# Variants of a minibinder against thioredoxin

The target is a thioredoxin from Pseudomonadota.

Target sequence: MSTLLPLKTLLSHPRLADGPLVVVALCAEWCGTCREFQPLLERIAAAHPDMLTAWADIEDDAEIVGDIDLDSFPTLAIFRHGEALHFGPTLPLEAVLTRLIERISLDGGTTQPIPAEVAALGRWLAG

Starting binder sequence: GVTYADYIQNKILRAKLRYARHRAARTGSPEDIAARDAAMQEYREFMIPYELEYNKDIEREQLGQ

Backbone model:
């Protein structure tokens, strides 16, 4: 069953080596918009069983994501094979999430620059 | 929506927090740990109202407002 994973469990996930799309939500416990976002992302994860979806808390996961410069919450970072395909703030709307994920799945890339600290998260995922 | 001054304040507070995190990790001293926690608290208090306003800007941009 596809589910929303804690970020720190991702490196040991048996399917990571299969090269799935990896969707990481960057959030904070005190963020009300993130609380709305979490159940939407859980539905998205359930609807896309061939991808991995993870939740990163900027306080609890600071050793992994704390250097990433964020404009707001929630923010998504999306990877495949350790390469960052998307990074940016995301509205907590299911239709917006679905279109984004489907676009990334079909097109496989981004035209926008990826910050170095987000690329580092991608390398962390790749081992 | 967020003002330019608030956008810059976000960047300043993120940089302050990053510095305090790295210093506390390097030294482990109680003073540096307290400074990290204070920087996180300051950032948290700033961000709670800020992210609501930023998301209005995103809605305008993405939804054609």
């Amino acid at each position: 069953m596809s589910t929303l994973l804690p970020l720190k469990t991702l490196l040991s996930h048996p399917r990571l080596a299969d090269g799935p799309l990896v969707v990481v939500a960057l959030c904070a416990e005190w963020c009300g918009t993130c609380r709305e976002f979490q159940p939407l992302l859980e539905r998205i994860a359930a609807a896309h069983p061939d991808m991995l979806t993870a939740w990163a808390d900027i306080e609890d996961d600071a050793e992994i994501v704390g250097d990433i410069d964020l404009d707001s919450f929630p923010t998504l970072a999306i990877f495949r094979h350790g390469e960052a395909l998307h990074f940016g703030p995301t509205l907590p709307l299911e239709a917006v999430l679905t279109r984004l994920i489907e676009r990334i799945s079909l097109d496989g890339g981004t035209t926008q620059p990826i910050p170095a600290e987000v690329a580092a998260l991608g390398r962390w995922l790749a081992g | 929506g967020v003002t330019y001054a608030d956008y810059i304040q976000n960047k300043i507070l993120r940089a302050k927090l990053r510095y305090a995190r790295h210093r506390a990790a390097r030294t482990g001293s109680p003073e540096d740990i307290a400074a990290r926690d204070a920087a996180m608290q300051e950032y948290r208090e700033f961000m709670i109202p800020y992210e609501l306003e930023y998301n209005k800007d995103i809605e305008r941009e993405q939804l054609g407002q």

All structures and binding effects described here are computed rather than measured.

## 1. Tyr54 to Ser

Applied to the starting binder, Tyr54 to Ser is predicted to be strongly detrimental to binding. Tyr54, on the binder's second helix, hydrogen-bonds to target Asp71 and rests against target Asp71, Ser72 and Pro89. With serine, no reliable bound structure emerges, possibly because the side chain is too short to reach these residues. The starting design remains the parent sequence, the best design so far and the basis of the next variant.

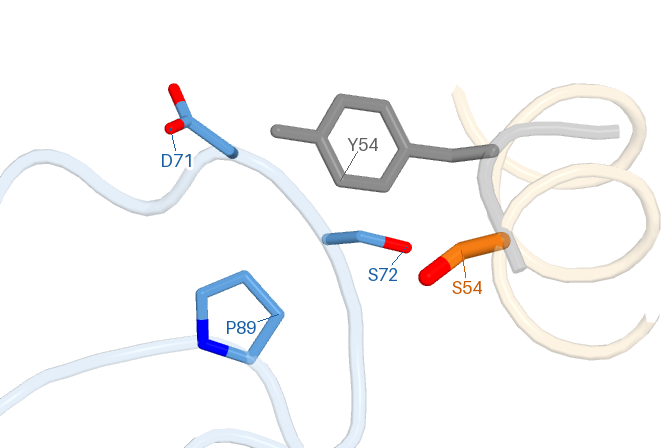
Tyr54 to Ser is overlaid on the parent pose, with the old side chain in gray, the new one in orange and target Asp71, Ser72 and Pro89 in blue. The close-ups each come from a single predicted structure, whose polar contacts are dashed; the discussion ignores those that don't recur across predictions.

## 2. Ile58 to Val

In the Ile58 to Val variant, predicted recognition of the target is essentially intact. Binder Ile58, on the second helix, lies against target Pro89 and Leu91. Valine keeps both contacts, and binder Gln62 gains a hydrogen bond to the backbone of target Pro89. The smaller branched side chain appears sufficient for this nonpolar patch, but it offers no advantage and is not retained.

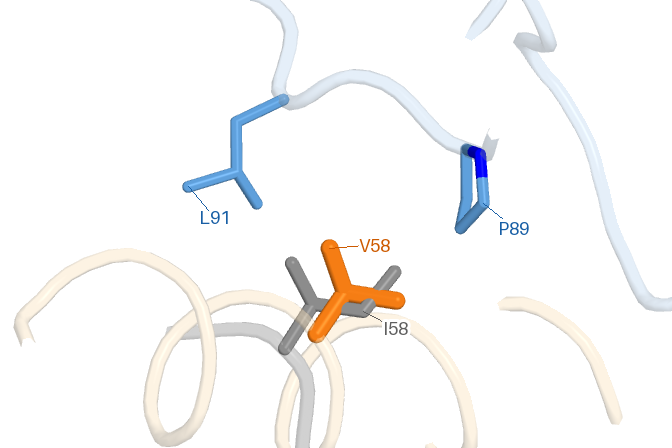
Binder Ile58 to Val is shown with target Pro89 and Leu91.

## 3. Arg14 to Leu

The Arg14 to Leu variant is expected to bind far worse than the parent sequence. Arg14, on the binder's first helix, forms a salt bridge with target Asp69 and a hydrogen bond to the backbone of target Ile68. A leucine side chain can supply neither, which may explain why the variant cannot be placed on the target with confidence. Arginine stays.

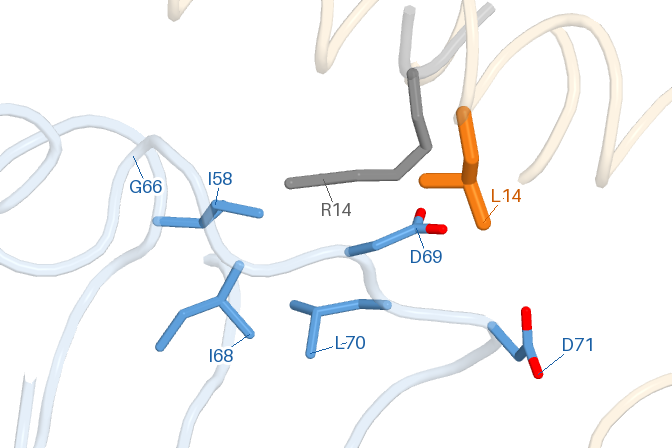
Arg14 to Leu is shown with target Ile58, Gly66 and Ile68 through Asp71.

## 4. Asn10 to Tyr, Tyr50 to Phe and Asn55 to Ser

For Asn10 to Tyr, Tyr50 to Phe and Asn55 to Ser together, the prediction is a much worse binder. In the parent sequence, Asn10 and Asn55 hydrogen-bond to the target backbone at Asp71 and Phe73, respectively, while binder Tyr50 only grazes target Asp71. Disrupting those backbone bonds could weaken the hold of both helices, but the variant yields no dependable complex and no single change can be blamed. None is kept.

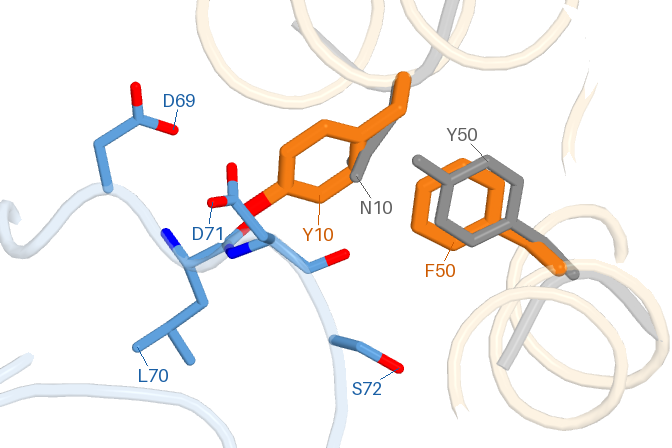
Asn10 to Tyr and Tyr50 to Phe are overlaid on the parent pose beside target Asp69 through Ser72.

## 5. Arg21 to Gln, Ile48 to Tyr and Glu51 to Gln

Predicted affinity after Arg21 to Gln, Ile48 to Tyr and Glu51 to Gln stands far below that of the parent sequence. Binder Arg21 pairs with target Asp67 and hydrogen-bonds to the target backbone at Ala62 and Gly66. On the second helix, binder Ile48 meets target Trp30, and binder Glu51 touches target Cys31 and hydrogen-bonds to target Thr33. The variant's placement is uncertain. Lost charge at position 21 or added bulk at position 48 could contribute, and the set is discarded.

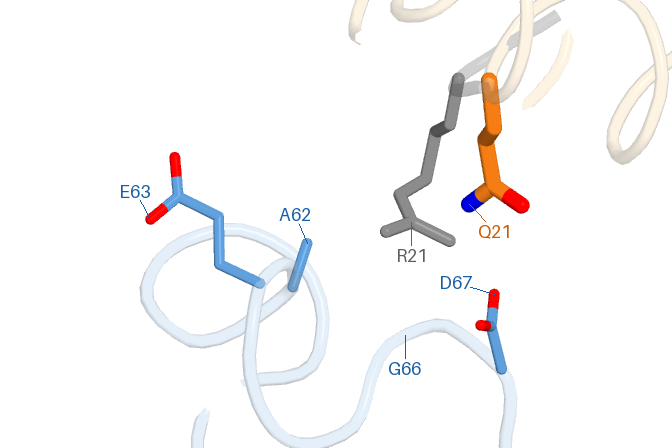
Arg21 to Gln is overlaid on the parent pose beside target Ala62, Glu63, Gly66 and Asp67.

## 6. Arg18 to Lys, Met47 to Leu and Ile48 to Val

In comparison to the parent sequence, the binder carrying Arg18 to Lys, Met47 to Leu and Ile48 to Val shows a large loss of computed affinity. Binder Arg18 forms salt bridges with target Asp67 and Glu117. Binder Met47 lies against target Trp30 and Phe73, and binder Ile48 also touches that tryptophan. The changes preserve charge and nonpolar character, yet no convincing complex results, suggesting that shape or reach matters at one or more of these positions. The parent sequence stands.

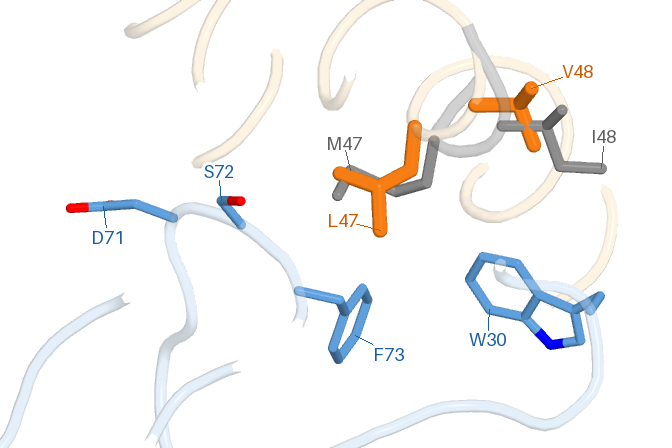
Met47 to Leu and Ile48 to Val are shown with target Trp30, Asp71, Ser72 and Phe73.

## 7. Glu51 to Asn

Applied to this binder, Glu51 to Asn is predicted to be beneficial for binding. The glutamate contacts target Cys31 and Thr33, whereas asparagine settles against target Ser72 and Phe73 and hydrogen-bonds to the latter's backbone. Binder Tyr54 meanwhile loses its contact with target Pro89. A short, neutral amide seems to suit this loop backbone, and removing a negative charge may also help against an acidic target surface. This variant becomes the parent sequence.

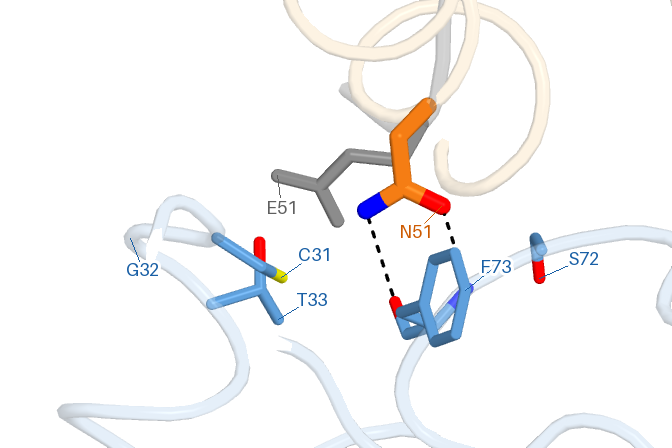
Glu51 to Asn is shown with target Cys31, Gly32, Thr33, Ser72 and Phe73.

## 8. Leu63 to Val

In the Leu63 to Val variant, modelled recognition of the target is about unchanged. Leu63, near the end of the binder's second helix, sits against target Leu91 and Leu93, which the shorter valine only brushes. Close packing at this position therefore appears to contribute little. Leucine is retained.

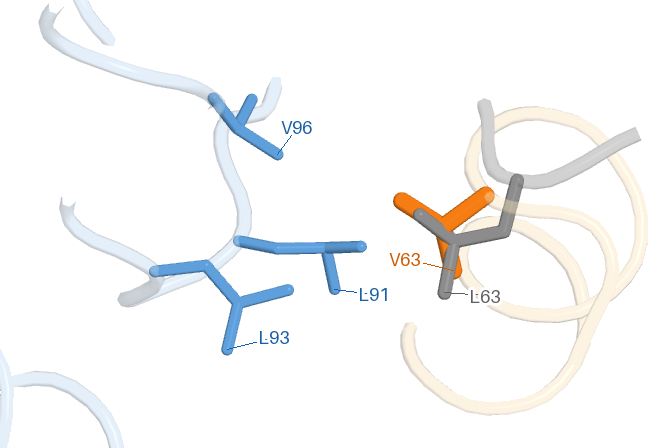
Leu63 to Val is shown with target Leu91, Leu93 and Val96.

## 9. Arg44 to Phe, Tyr54 to Leu and Asn55 to Tyr

The variant with Arg44 to Phe, Tyr54 to Leu and Asn55 to Tyr is expected to bind far worse. Binder Arg44 rests on target Trp30 and forms a salt bridge with target Glu59. Binder Tyr54 hydrogen-bonds to target Asp71, and binder Asn55 to target Ser72 and the Phe73 backbone. The changes remove a charge, a hydroxyl and a compact amide, any of which might account for the lack of a reliable bound model. They are not carried forward.

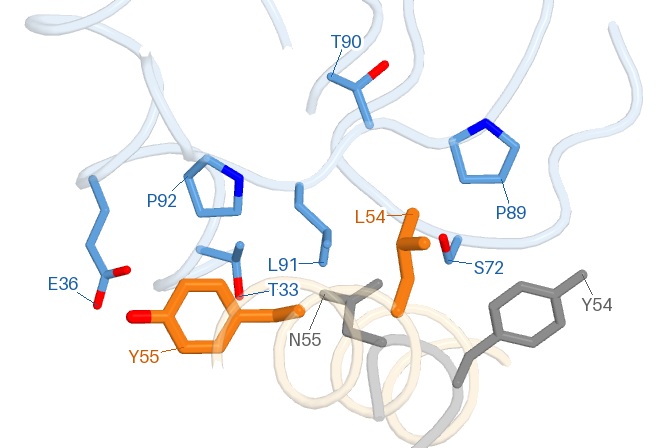
Tyr54 to Leu and Asn55 to Tyr are overlaid on the parent pose beside target Thr33, Glu36, Ser72 and Pro89 through Pro92.

## 10. Lys11 to His, Arg21 to His and Ile58 to Asn

Combining Lys11 to His, Arg21 to His and Ile58 to Asn gives what is predicted to be a much poorer binder. The variant sits differently on the target. Binder His11 touches target Asp67 and Asp69 but lacks the lysine's salt bridges to target Asp69 and Asp71. Binder His21 and Asn58 make no persistent contacts, giving up target Ala62 and the target's Pro89 and Leu91 patch, respectively. Reduced positive charge and lost nonpolar contact may both contribute. The parent sequence is unchanged.

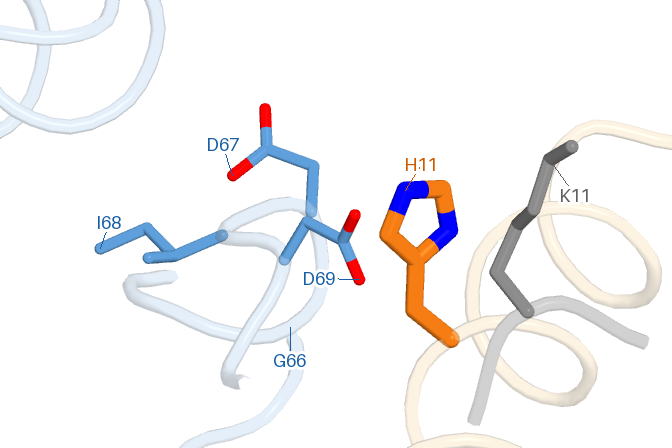
Lys11 to His is shown with the parent binder overlaid on the new pose, beside target Gly66 through Asp69.

## 11. Asn55 to Arg

Computed affinity after Asn55 to Arg stands far above that of the parent sequence. The asparagine hydrogen-bonds to target Ser72 and the Phe73 backbone. Arginine instead forms a salt bridge with target Glu36, hydrogen-bonds to target Thr33 and lies along target Thr33 and Pro92. Elsewhere, binder Tyr43 gains contact with target Phe73, and binder Asn51 loses contact with target Ser72. The improvement plausibly comes from a long, positive side chain reaching an acidic residue that asparagine does not engage. The change joins the parent sequence.

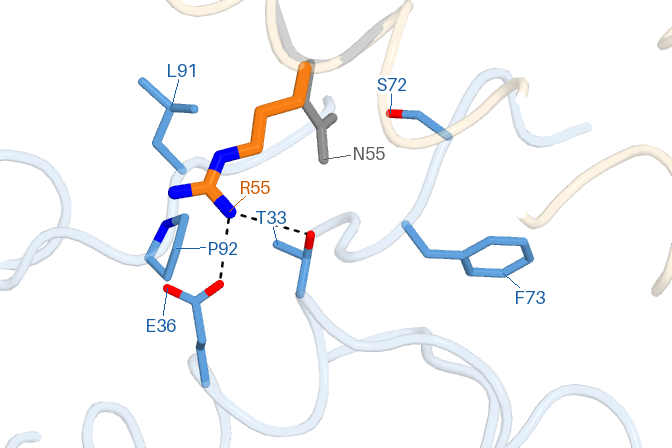
Asn55 to Arg is shown with target Thr33, Glu36, Ser72, Phe73, Leu91 and Pro92.

## 12. Arg14 to Gly

Compared with the parent sequence, the binder carrying Arg14 to Gly shows a large loss of predicted affinity. Glycine removes the side chain that pairs with target Asp69 and hydrogen-bonds to the backbone of target Ile68, and no well-defined binding mode remains. Glycine can also destabilize a helix, but the similar result with leucine points to the lost arginine contacts. The change is rejected.

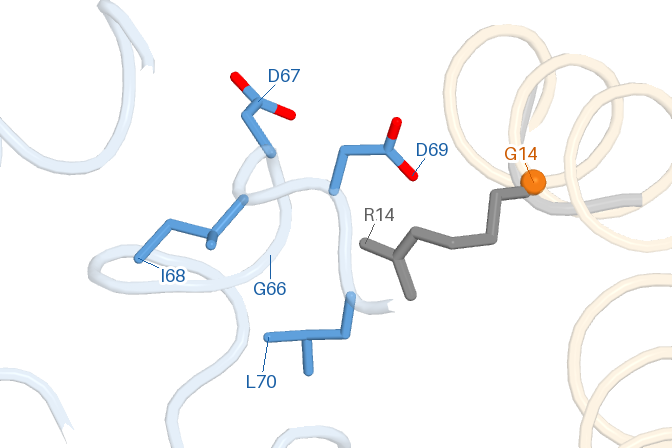
Arg14 to Gly is overlaid on the parent pose beside target Gly66 through Leu70.

## 13. Arg14 to Gly, Gln62 to Leu and Leu63 to Phe

Applied together, Arg14 to Gly, Gln62 to Leu and Leu63 to Phe are predicted to be highly detrimental to binding. In the parent sequence, Gln62 touches target Leu91, and Leu63 touches target Leu91 and Leu93. The variant has no trustworthy placement. Since removing binder Arg14 is damaging by itself, the effects of the other changes are unknown, except that they fail to compensate. All are dropped.

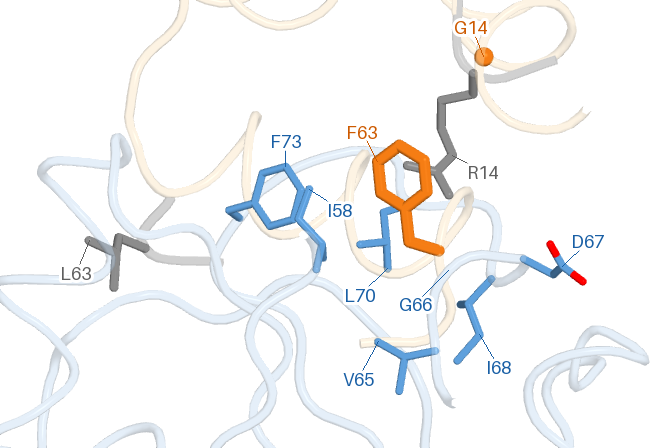
Arg14 to Gly and Leu63 to Phe are overlaid on the parent pose, with target Ile58, Val65 through Ile68, Leu70 and Phe73.

## 14. Asn10 to His, Lys11 to Thr and Tyr54 to Asn

In the variant with Asn10 to His, Lys11 to Thr and Tyr54 to Asn, predicted recognition of the target is better. Binder His10 leans on target Asp71, replacing hydrogen bonds to the target backbone at Leu70 and Asp71. Binder Thr11 loses the salt bridge to target Asp69 and makes no lasting contact. Binder Asn54 bonds to the backbone of target Asp71, in place of the tyrosine's side-chain hydrogen bond and packing.

The nearby arginines also rearrange. Binder Arg14 gains a salt bridge with target Asp71 and shifts its backbone bond from target Ile68 to Leu70, while binder Arg18 gains a salt bridge with target Asp69. These gains may outweigh the losses, which include binder Tyr43's contact with target Trp30, but no individual change can be credited. All three enter the parent sequence.

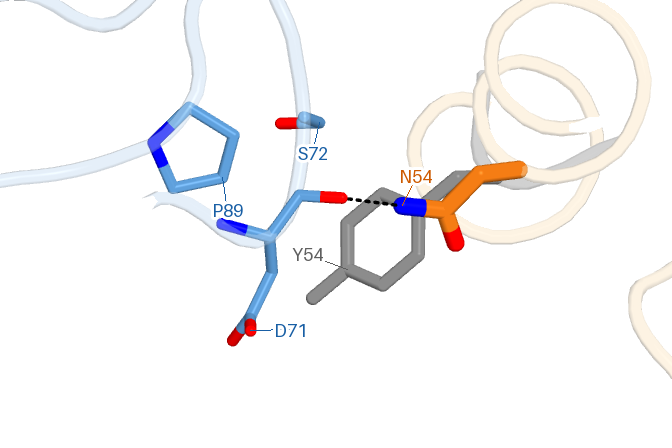
Tyr54 to Asn is shown with target Asp71, Ser72 and Pro89.

## 15. Arg18 to Asp

The Arg18 to Asp variant is expected to bind the target far more weakly. Binder Arg18 forms salt bridges with target Asp67 and Asp69 and hydrogen-bonds to the former's backbone. Aspartate would bring a negative charge to this acidic loop, so lost pairing and repulsion are likely reasons that no credible complex is obtained. Arginine is kept.

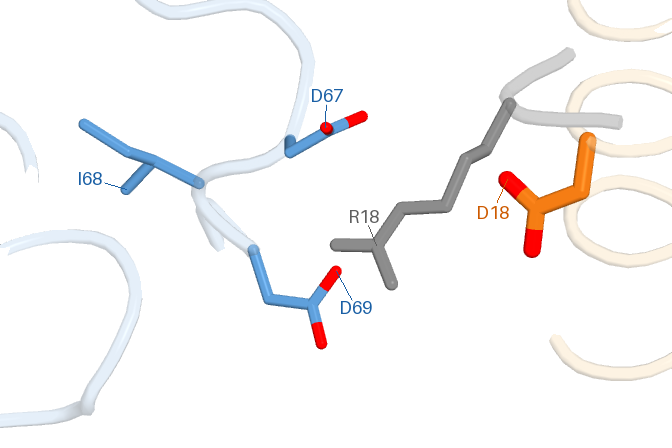
Arg18 to Asp is overlaid on the parent pose beside target Asp67, Ile68 and Asp69.

## 16. Arg14 to Ala

For Arg14 to Ala, the prediction is a much worse binder. Binder Arg14 now bridges target Asp69 and Asp71 and bonds to the backbone of target Leu70, whereas the alanine variant finds no reliable position. Alanine favors helices, yet it fares like leucine and glycine, which supports the inference that the arginine's charge and hydrogen bonds matter. The parent sequence stands.

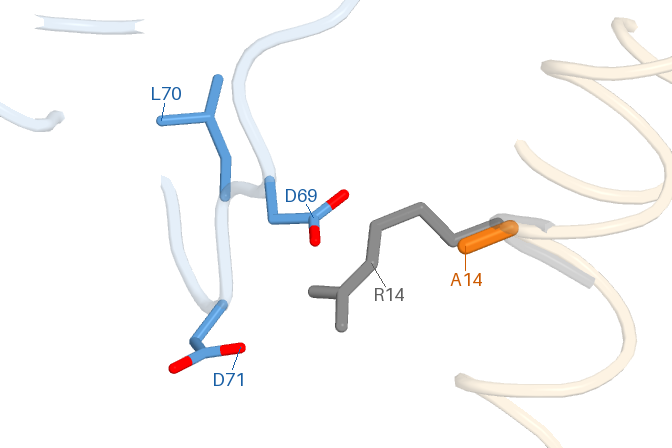
Arg14 to Ala is overlaid on the parent pose beside target Asp69, Leu70 and Asp71.

## 17. Asn54 to Arg

Modelled affinity after Asn54 to Arg stands about level with that of the parent sequence. Arginine trades the hydrogen bond to the backbone of target Asp71 for contact with target Ser72, and it forms no salt bridge. In this background, position 54 appears to accept quite different polar side chains that reach the loop. Asparagine is retained.

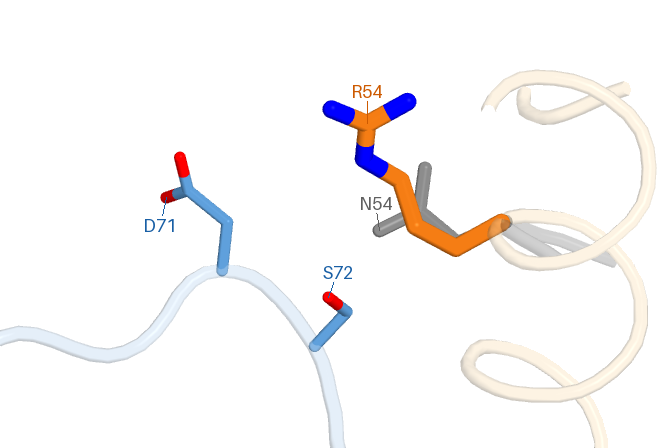
Asn54 to Arg is shown with target Asp71 and Ser72.

## Final design and target preferences

The best design is variant 14, which carries Asn10 to His, Lys11 to Thr, Glu51 to Asn, Tyr54 to Asn and Asn55 to Arg. It is predicted to bind far better than the starting design, and its interface is modelled with confidence.

Final binder sequence: GVTYADYIQHTILRAKLRYARHRAARTGSPEDIAARDAAMQEYREFMIPYNLENRKDIEREQLGQ

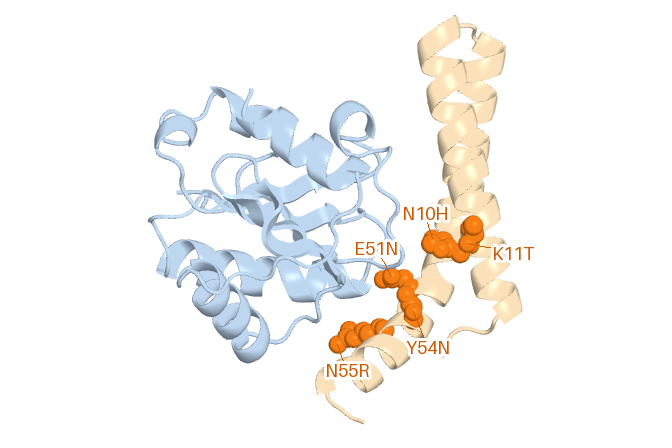
The whole final complex is shown with the target in pale blue, the binder in pale orange and the side chains that differ from the start as orange spheres.

On the binder's first helix, the predictions favor arginines facing the target's acidic loop of Asp67, Asp69 and Asp71. Single changes support this at binder positions 14 and 18, while the case for Arg21 rests on its contacts and on combined changes.

On the second helix, they favor a short amide at position 51, bonding to the backbone of target Phe73, and arginine at position 55, reaching target Thr33 and Glu36. Binder Arg44, Met47 and Ile48 cover target Trp30, although their separate contributions are untested. Binder position 58 accepts isoleucine or valine against target Pro89 and Leu91, and position 63 accepts leucine or valine. Position 54 takes asparagine or arginine in the final background.

The predictions argue against nonpolar residues or glycine at binder position 14, negative charge at 18 and, at least in the starting background, serine at 54. They also caution against making even conservative changes at positions 18, 47 and 48 together.